Scientist: Which surface of the target does this binder cover? The target is a MarR family transcriptional regulator from Alphaproteobacteria, and the design is a 67-residue minibinder.

Target sequence: MTDLSTDSLPDGKRDRQGDVGEPKNNAPAPAYLDDEELIQSIEMLFYAYRDFTSDPDEILKNYGFGRAHHRAVHFIGRNPGMTVAELLTILKVTKQSLSRVLSQLVAEEYVRQVQGSRDRRQRLLYLTDKGEILFEKLSGPQKARIAKAYRNAGAEAVAGYRKVLADLLNADEREGVLRSVERS

Starting binder sequence: MLTKEEIEEIIEILRKIYMKMQDALNDLADYLEEQGLLTEEIDDLIDDAKDEVTYKFIDLVEAYYAQ

Co-folded model of the target and the binder:
Amino acid sequence: MTDLSTDSLPDGKRDRQGDVGEPKNNAPAPAYLDDEELIQSIEMLFYAYRDFTSDPDEILKNYGFGRAHHRAVHFIGRNPGMTVAELLTILKVTKQSLSRVLSQLVAEEYVRQVQGSRDRRQRLLYLTDKGEILFEKLSGPQKARIAKAYRNAGAEAVAGYRKVLADLLNADEREGVLRSVERS
Amino acid sequence: MLTKEEIEEIIEILRKIYMKMQDALNDLADYLEEQGLLTEEIDDLIDDAKDEVTYKFIDLVEAYYAQ
């Protein structure tokens, strides 16, 4: 890492010739697959998620709600008439923990639960008008953060970003998740 | 005829009753699960009870707003 492009020949270390444990190839691995680059990407994902998920926290605090309430409001708003079972599948939380969140949202009149007409055991979920207003309040700051990042990055970077996110999804769920996201 | 203030007070009472009933049914389910006693049949009956409480709460709230 000198200006002379000298080899990294540390004192007392083995160097470049036939390094054992690394497969030989005729082309170098892409720089974005270097171990250090992958570690940095893990950390970048953590910091971005931390900051992104914090945006609505001030608003949620004013309602006595937490992030579990936010997630429920978001997905019900995106999927009017979804069942409780479908929401459990998306959120991957216990039935009782979701029941506590939904009970509070119903009691405060952000969510309305409707019994299914064909299957009366089905519990269909809708946002109320009050719930729609809350949905917009919570999504506004997150959309603004995303829009600013997209403007700075440009269309090609956004397309690459969405492709990488899709490939990070669990393979057995990827197609179903992408269909759900795009259907709204 | 009920005033707006009276309707809001009644709905707040209903909200408290609703949450108490939901909490009690959830506490029952939690206890049974912790003891290894929550069968699928009992879990379904508790869910059915929670649903009925929810539907009656919604019906009552709507009836008072229709005042």

Colleague: It covers a target helix running from Lys95 to Glu108, plus neighbouring loops and strands. Val106 and Ala107 offer a small nonpolar patch amid polar and charged residues, and the binder lays two helices across this surface. All structures and binding outcomes here are computed predictions rather than measurements.

Scientist: Would the Phe57Tyr variant outcompete the starting design for the target?

Colleague: Plausibly not; they are predicted to be evenly matched. Phe57, in the binder's second helix, rests against the target's Val106 and Ala107. Tyrosine keeps that packing and adds a hydrogen bond to the Ala107 backbone, but binder Gln22 loses its bond to target Ser103. The changes may cancel, and the starting sequence remains the working design.

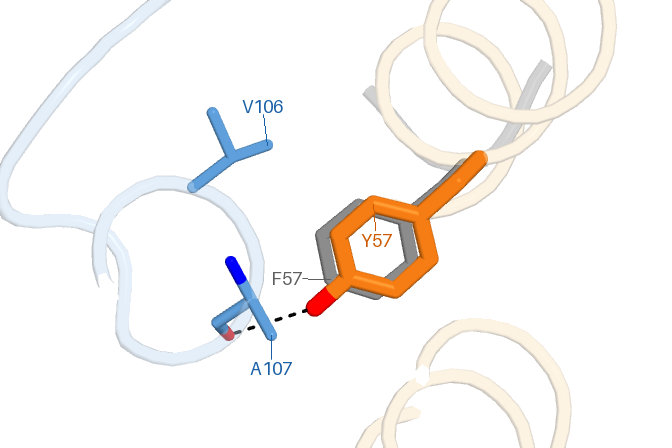
Phe57Tyr beside target Val106 and Ala107, with the old side chain gray, the new one orange and target residues blue. Dashes in these pictures mark polar contacts in a single prediction; only those that persist from model to model count as bonds in the text.

Scientist: Does the Asn26Ile variant represent an improvement in binding?

Colleague: Yes, a predicted improvement. In the binder's first helix, Asn26 touches the target's Arg100, whereas isoleucine also reaches Gln96 and Ser99. Binder Ala29 and Asp30 settle against Gln96 too, although binder Ile58 loses contact with target Val106. A branched nonpolar side chain probably fits better against the carbon portions of these polar residues. Asn26Ile enters the working design.

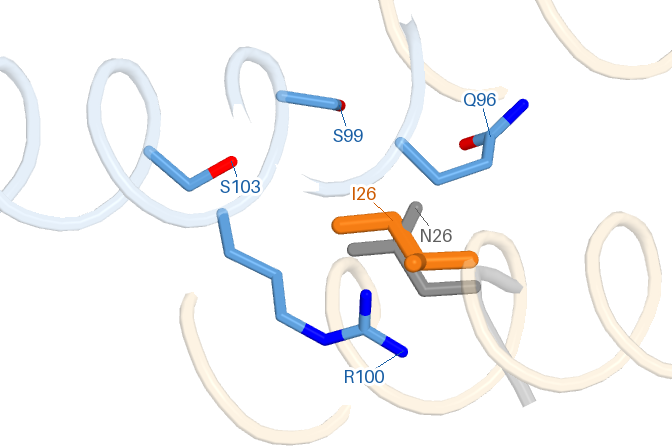
Asn26Ile with target Gln96, Ser99, Arg100 and Ser103.

Scientist: Does Glu6Gln sacrifice binding strength?

Colleague: No, predicted strength is preserved. This position lies early in the binder's first helix, and neither side chain makes lasting contact with the target, so removing the charge presumably matters little. The mutation is not kept.

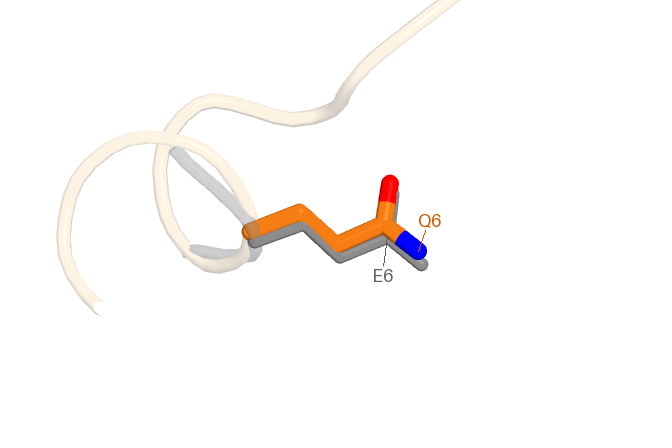
Glu6Gln, with no target residue close enough to be drawn.

Scientist: Is the Glu62Asp variant a gain or a loss for binding, in your view?

Colleague: Seemingly a gain, going by the predictions. Both acids form a salt bridge from the binder's second helix to the target's Arg112, but with aspartate, binder Ile58 also lies against that arginine. Aspartate is one carbon shorter and may hold Arg112 where it packs more snugly. Glu62Asp joins the working design.

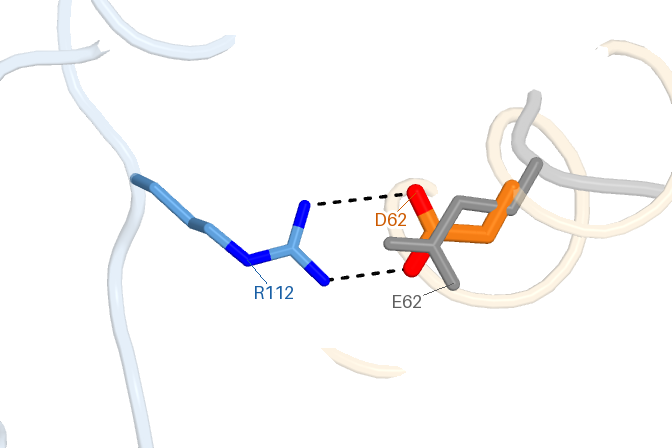
Glu62Asp with target Arg112.

Scientist: True or false: Asp23Glu strengthens binding to the target.

Colleague: False; modelled binding is essentially unchanged. Asp23, in the binder's first helix, only grazes the target's Arg100, and glutamate finds no stable partner despite its longer reach. The working design keeps aspartate.

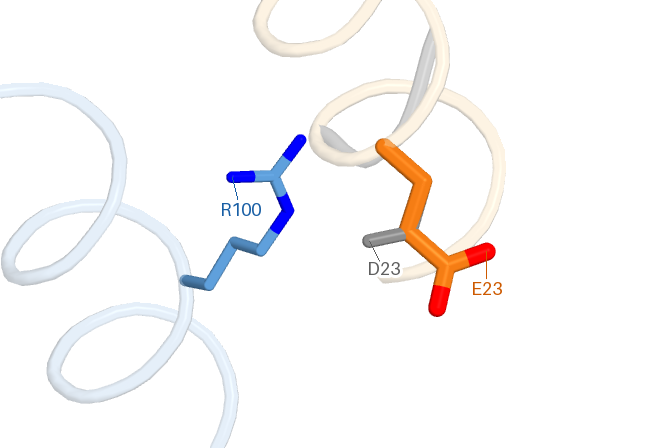
Asp23Glu with target Arg100.

Scientist: Would the Phe57Asp variant outcompete the working design?

Colleague: No, it is predicted to lose by a wide margin. The phenylalanine ring covers the target's Val106 and Ala107, and with aspartate the binder cannot be placed reliably on the target, so there are no new contacts to interpret. A likely cause is that a small, charged group gives up the packing and is costly to bury against nonpolar residues. Phe57 stays.

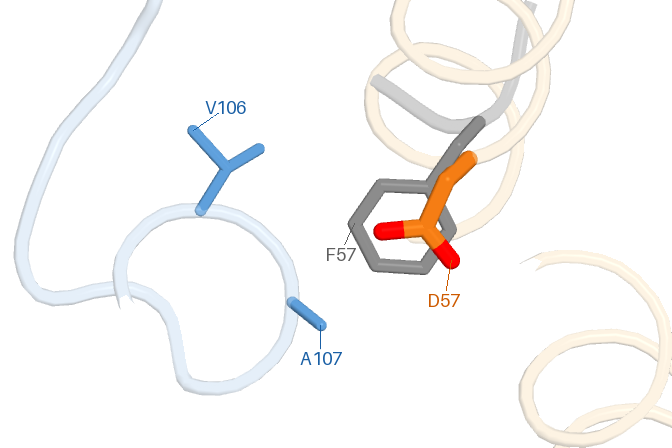
Phe57Asp with target Val106 and Ala107.

Scientist: Does the Arg15Glu variant improve binding?

Colleague: No, the prediction is a large regression. Arg15, in the binder's first helix, leans on the target's Ala107, hydrogen bonds to its backbone and forms a salt bridge with Glu109. Glutamate retains only the packing and puts a negative charge near Glu109. Trading attraction for repulsion probably adds to the cost of the lost hydrogen bond, and Arg15 is retained.

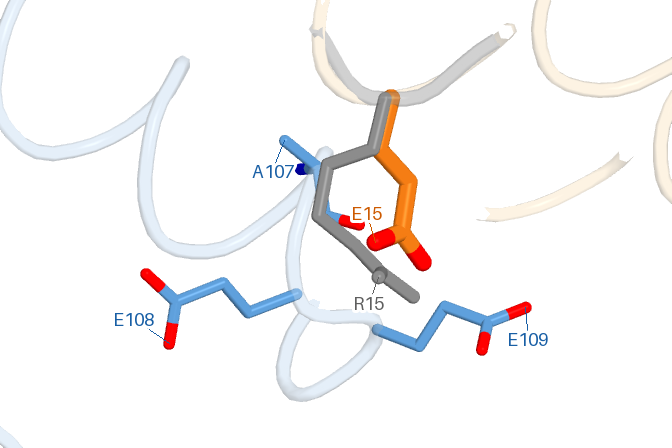
Arg15Glu with target Ala107, Glu108 and Glu109.

Scientist: Does Ile26Arg give up any binding strength?

Colleague: No, strength is expected to hold level. In the working design, isoleucine contacts the target's Ser99 and Arg100. Arginine touches both as well as Gln96, and the residue hydrogen bonds to target Gln96, Ser99 and Ser103, but its positive charge sits near Arg100.

The binder's nearby contacts also shift. Asp23 gains a salt bridge to target Arg100 as Asp27 loses one, Asp30 gains a hydrogen bond to target Gln96 as Ala29 loses its contact there, and Gln22 no longer bonds to target Ser103. Gains and losses appear to balance, so additional hydrogen bonds need not make a better design. Ile26 stays.

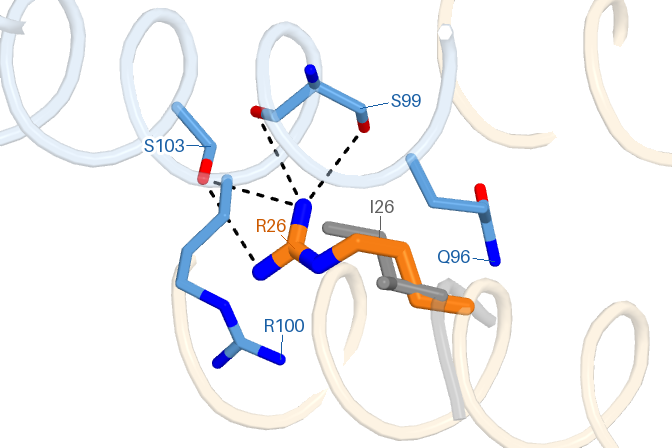
Ile26Arg with target Gln96, Ser99, Arg100 and Ser103.

Scientist: Would you call the Tyr18Arg variant a gain or a loss?

Colleague: A large predicted loss. From the binder's first helix, Tyr18 lies over the target's Ser103, Val106 and Ala107. The arginine variant yields no trustworthy bound arrangement. My inference is that a flexible, charged side chain cannot replace a broad ring on this mostly nonpolar spot. The working design keeps tyrosine.

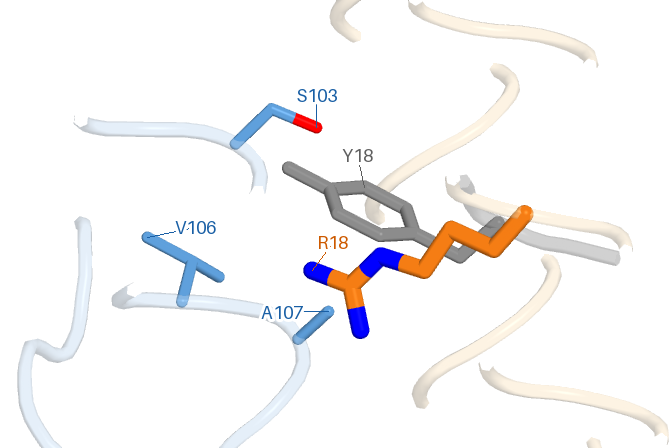
Tyr18Arg with target Ser103, Val106 and Ala107.

Scientist: True or false: Glu52Ala makes binding stronger.

Colleague: False; computed binding is about the same. Position 52 is in the binder's second helix, close in sequence to several interface residues, yet neither glutamate nor alanine steadily engages the target. That probably explains the tolerance, and the mutation is set aside.

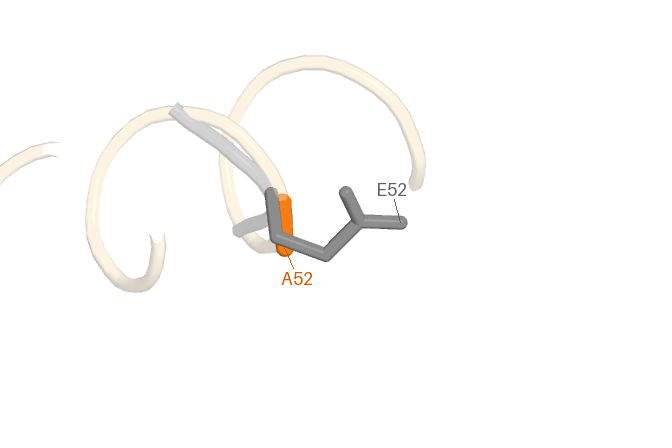
Glu52Ala, with no target residue near enough to appear.

Scientist: Would the Arg15Tyr variant beat the working design for the target?

Colleague: No, it is expected to fall far behind. Tyrosine rests against the target's Ala107 and Glu109, but makes neither arginine's salt bridge nor its backbone hydrogen bond. Binder Phe57 also comes away from target Val106 and Ala107, and binder Ile58 from target Arg112. So merely avoiding a negative charge here seems insufficient, and the ring may also disturb how the second helix sits. Arg15 remains.

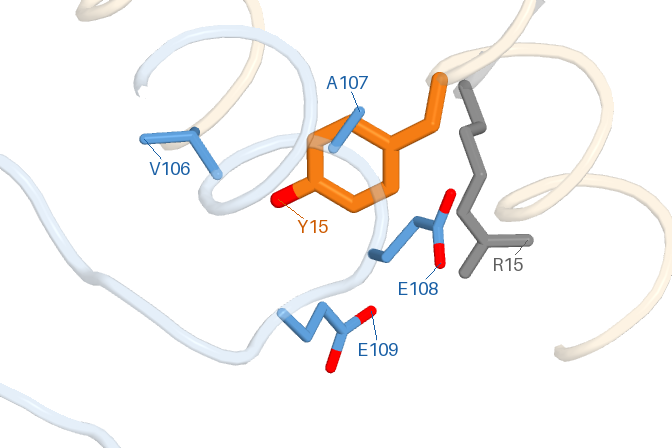
Arg15Tyr with target Val106, Ala107, Glu108 and Glu109.

Scientist: Is the Ile58Gln variant an improvement in binding?

Colleague: Yes, a modelled improvement. Ile58, in the binder's second helix, contacts Arg112 and Gln113 on a target strand. Glutamine still packs against Arg112, reaches target Val106 and hydrogen bonds to the Gln113 backbone. Its amide can satisfy a polar backbone group, which isoleucine's side chain cannot, and that plausibly contributes to the gain. Ile58Gln is carried forward.

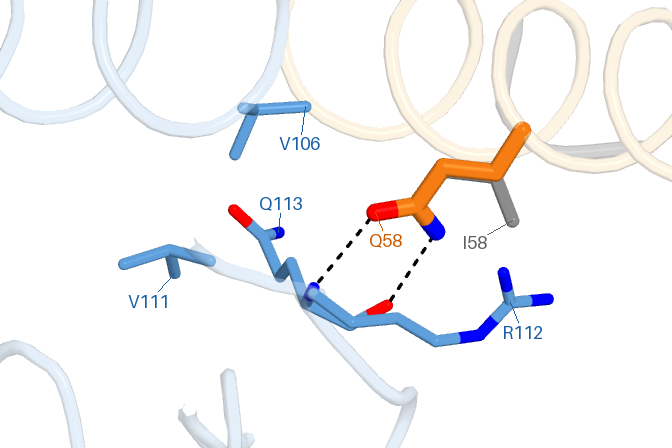
Ile58Gln with target Val106, Val111, Arg112 and Gln113.

Scientist: Does Asp48Glu sacrifice binding strength?

Colleague: No, it is predicted to be preserved. Asp48, in the binder's second helix, pairs with target Arg121 in the starting complex, but in the working design it only brushes target Arg123. Glutamate makes no persistent contact, so little seems to be at stake. Aspartate stays.

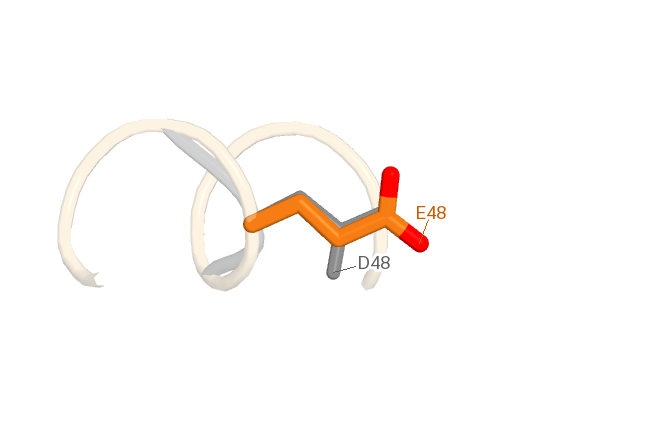
Asp48Glu, with no target residue within drawing distance.

Scientist: In your view, is the Arg15Lys variant a gain or a loss?

Colleague: Seemingly neither; the prediction is a wash. Lysine keeps the contact with target Ala107 and the salt bridge to Glu109, and adds packing and a salt bridge with Glu108. However, it lacks arginine's backbone hydrogen bond and approaches the target's positively charged Lys130. Alongside the glutamate and tyrosine variants, this suggests that positive charge is what matters most here. The working design keeps arginine.

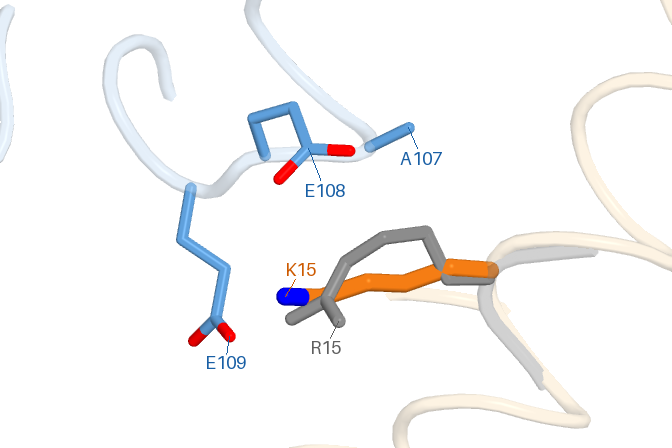
Arg15Lys with target Ala107, Glu108 and Glu109.

Scientist: True or false: Lys50Leu strengthens binding.

Colleague: False; predicted binding hardly moves. Lys50, in the binder's second helix, hydrogen bonds to the target's Gln96 and Ser99, while leucine only skims Ser99. Binder Glu33 picks up a hydrogen bond to Gln96, which may compensate, or the lysine's bonds may be worth little in competition with water. The mutation is not adopted.

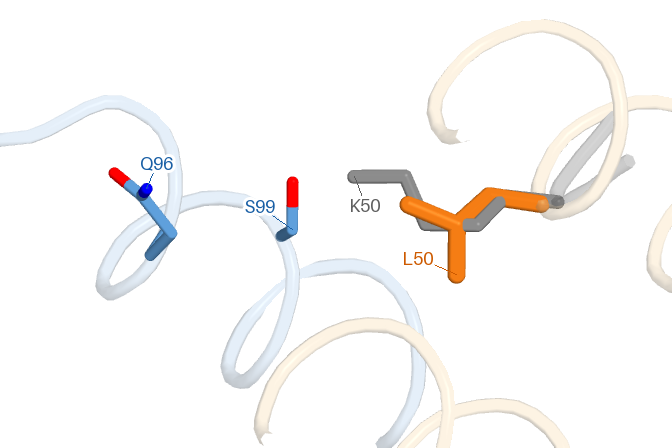
Lys50Leu with target Gln96 and Ser99.

Scientist: Would the Asp30Glu variant outcompete the working design?

Colleague: Plausibly not; as modelled, they look evenly matched. From the binder's first helix, either acid touches the target's Gln96 and forms a salt bridge with Arg100. The extra length appears to add nothing, so Asp30 stays.

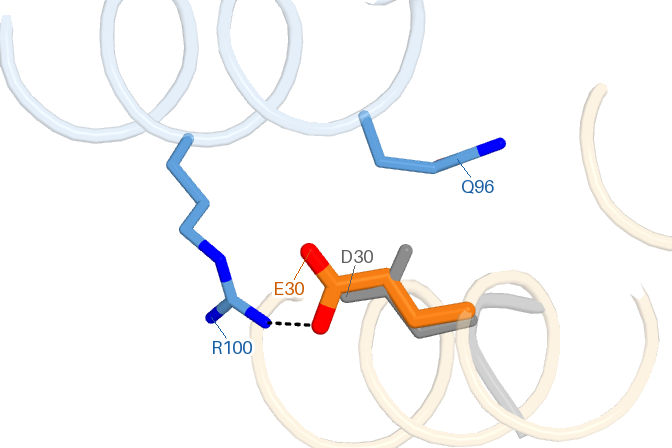
Asp30Glu with target Gln96 and Arg100.

Scientist: Which design comes out best overall?

Colleague: The one carrying Asn26Ile+Ile58Gln+Glu62Asp. It is predicted to bind far better than the starting design, and its interface is modelled with confidence.

Final binder sequence: MLTKEEIEEIIEILRKIYMKMQDALIDLADYLEEQGLLTEEIDDLIDDAKDEVTYKFQDLVDAYYAQ

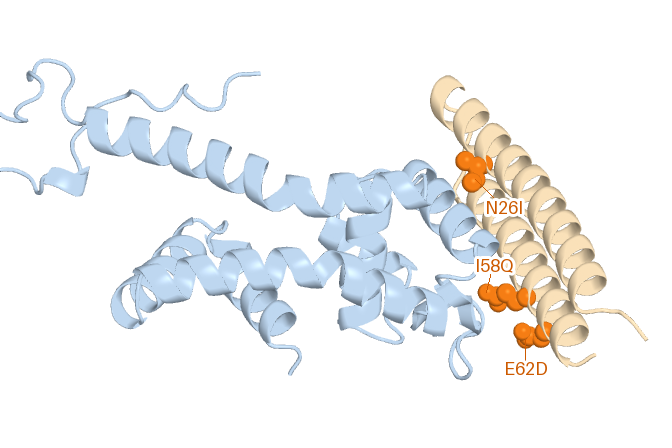
The whole final complex, with the target pale blue, the binder pale orange and the side chains changed by Asn26Ile+Ile58Gln+Glu62Asp as orange spheres.

Scientist: What does this target want from a binder, then?

Colleague: The predictions favor aromatic rings at binder positions 18 and 57 over the target's Val106 and Ala107, with either phenylalanine or tyrosine serving at 57. Beside them, position 15 wants arginine or lysine facing target Glu109. Along the target strand, they favor glutamine at 58 to bond with the Gln113 backbone, and aspartate over glutamate at 62 to pair with Arg112. At binder position 26, they favor broader contact with the target helix than asparagine gives, and isoleucine and arginine do about equally well.

In the final model, binder acids at 27, 30, 43, 47 and 51 meet the target's Lys95, Arg100 and Arg123. Binder Met19, Gln22, Thr54, Tyr55 and Tyr65 add further contacts, although no variant isolates their worth.

The predictions argue against replacing either central ring with a charged side chain, or giving up the positive charge at 15. They show no benefit from the mutations at 6, 23, 48 and 52, where the binder has little or no contact, or from new hydrogen bonds that come at the expense of existing ones.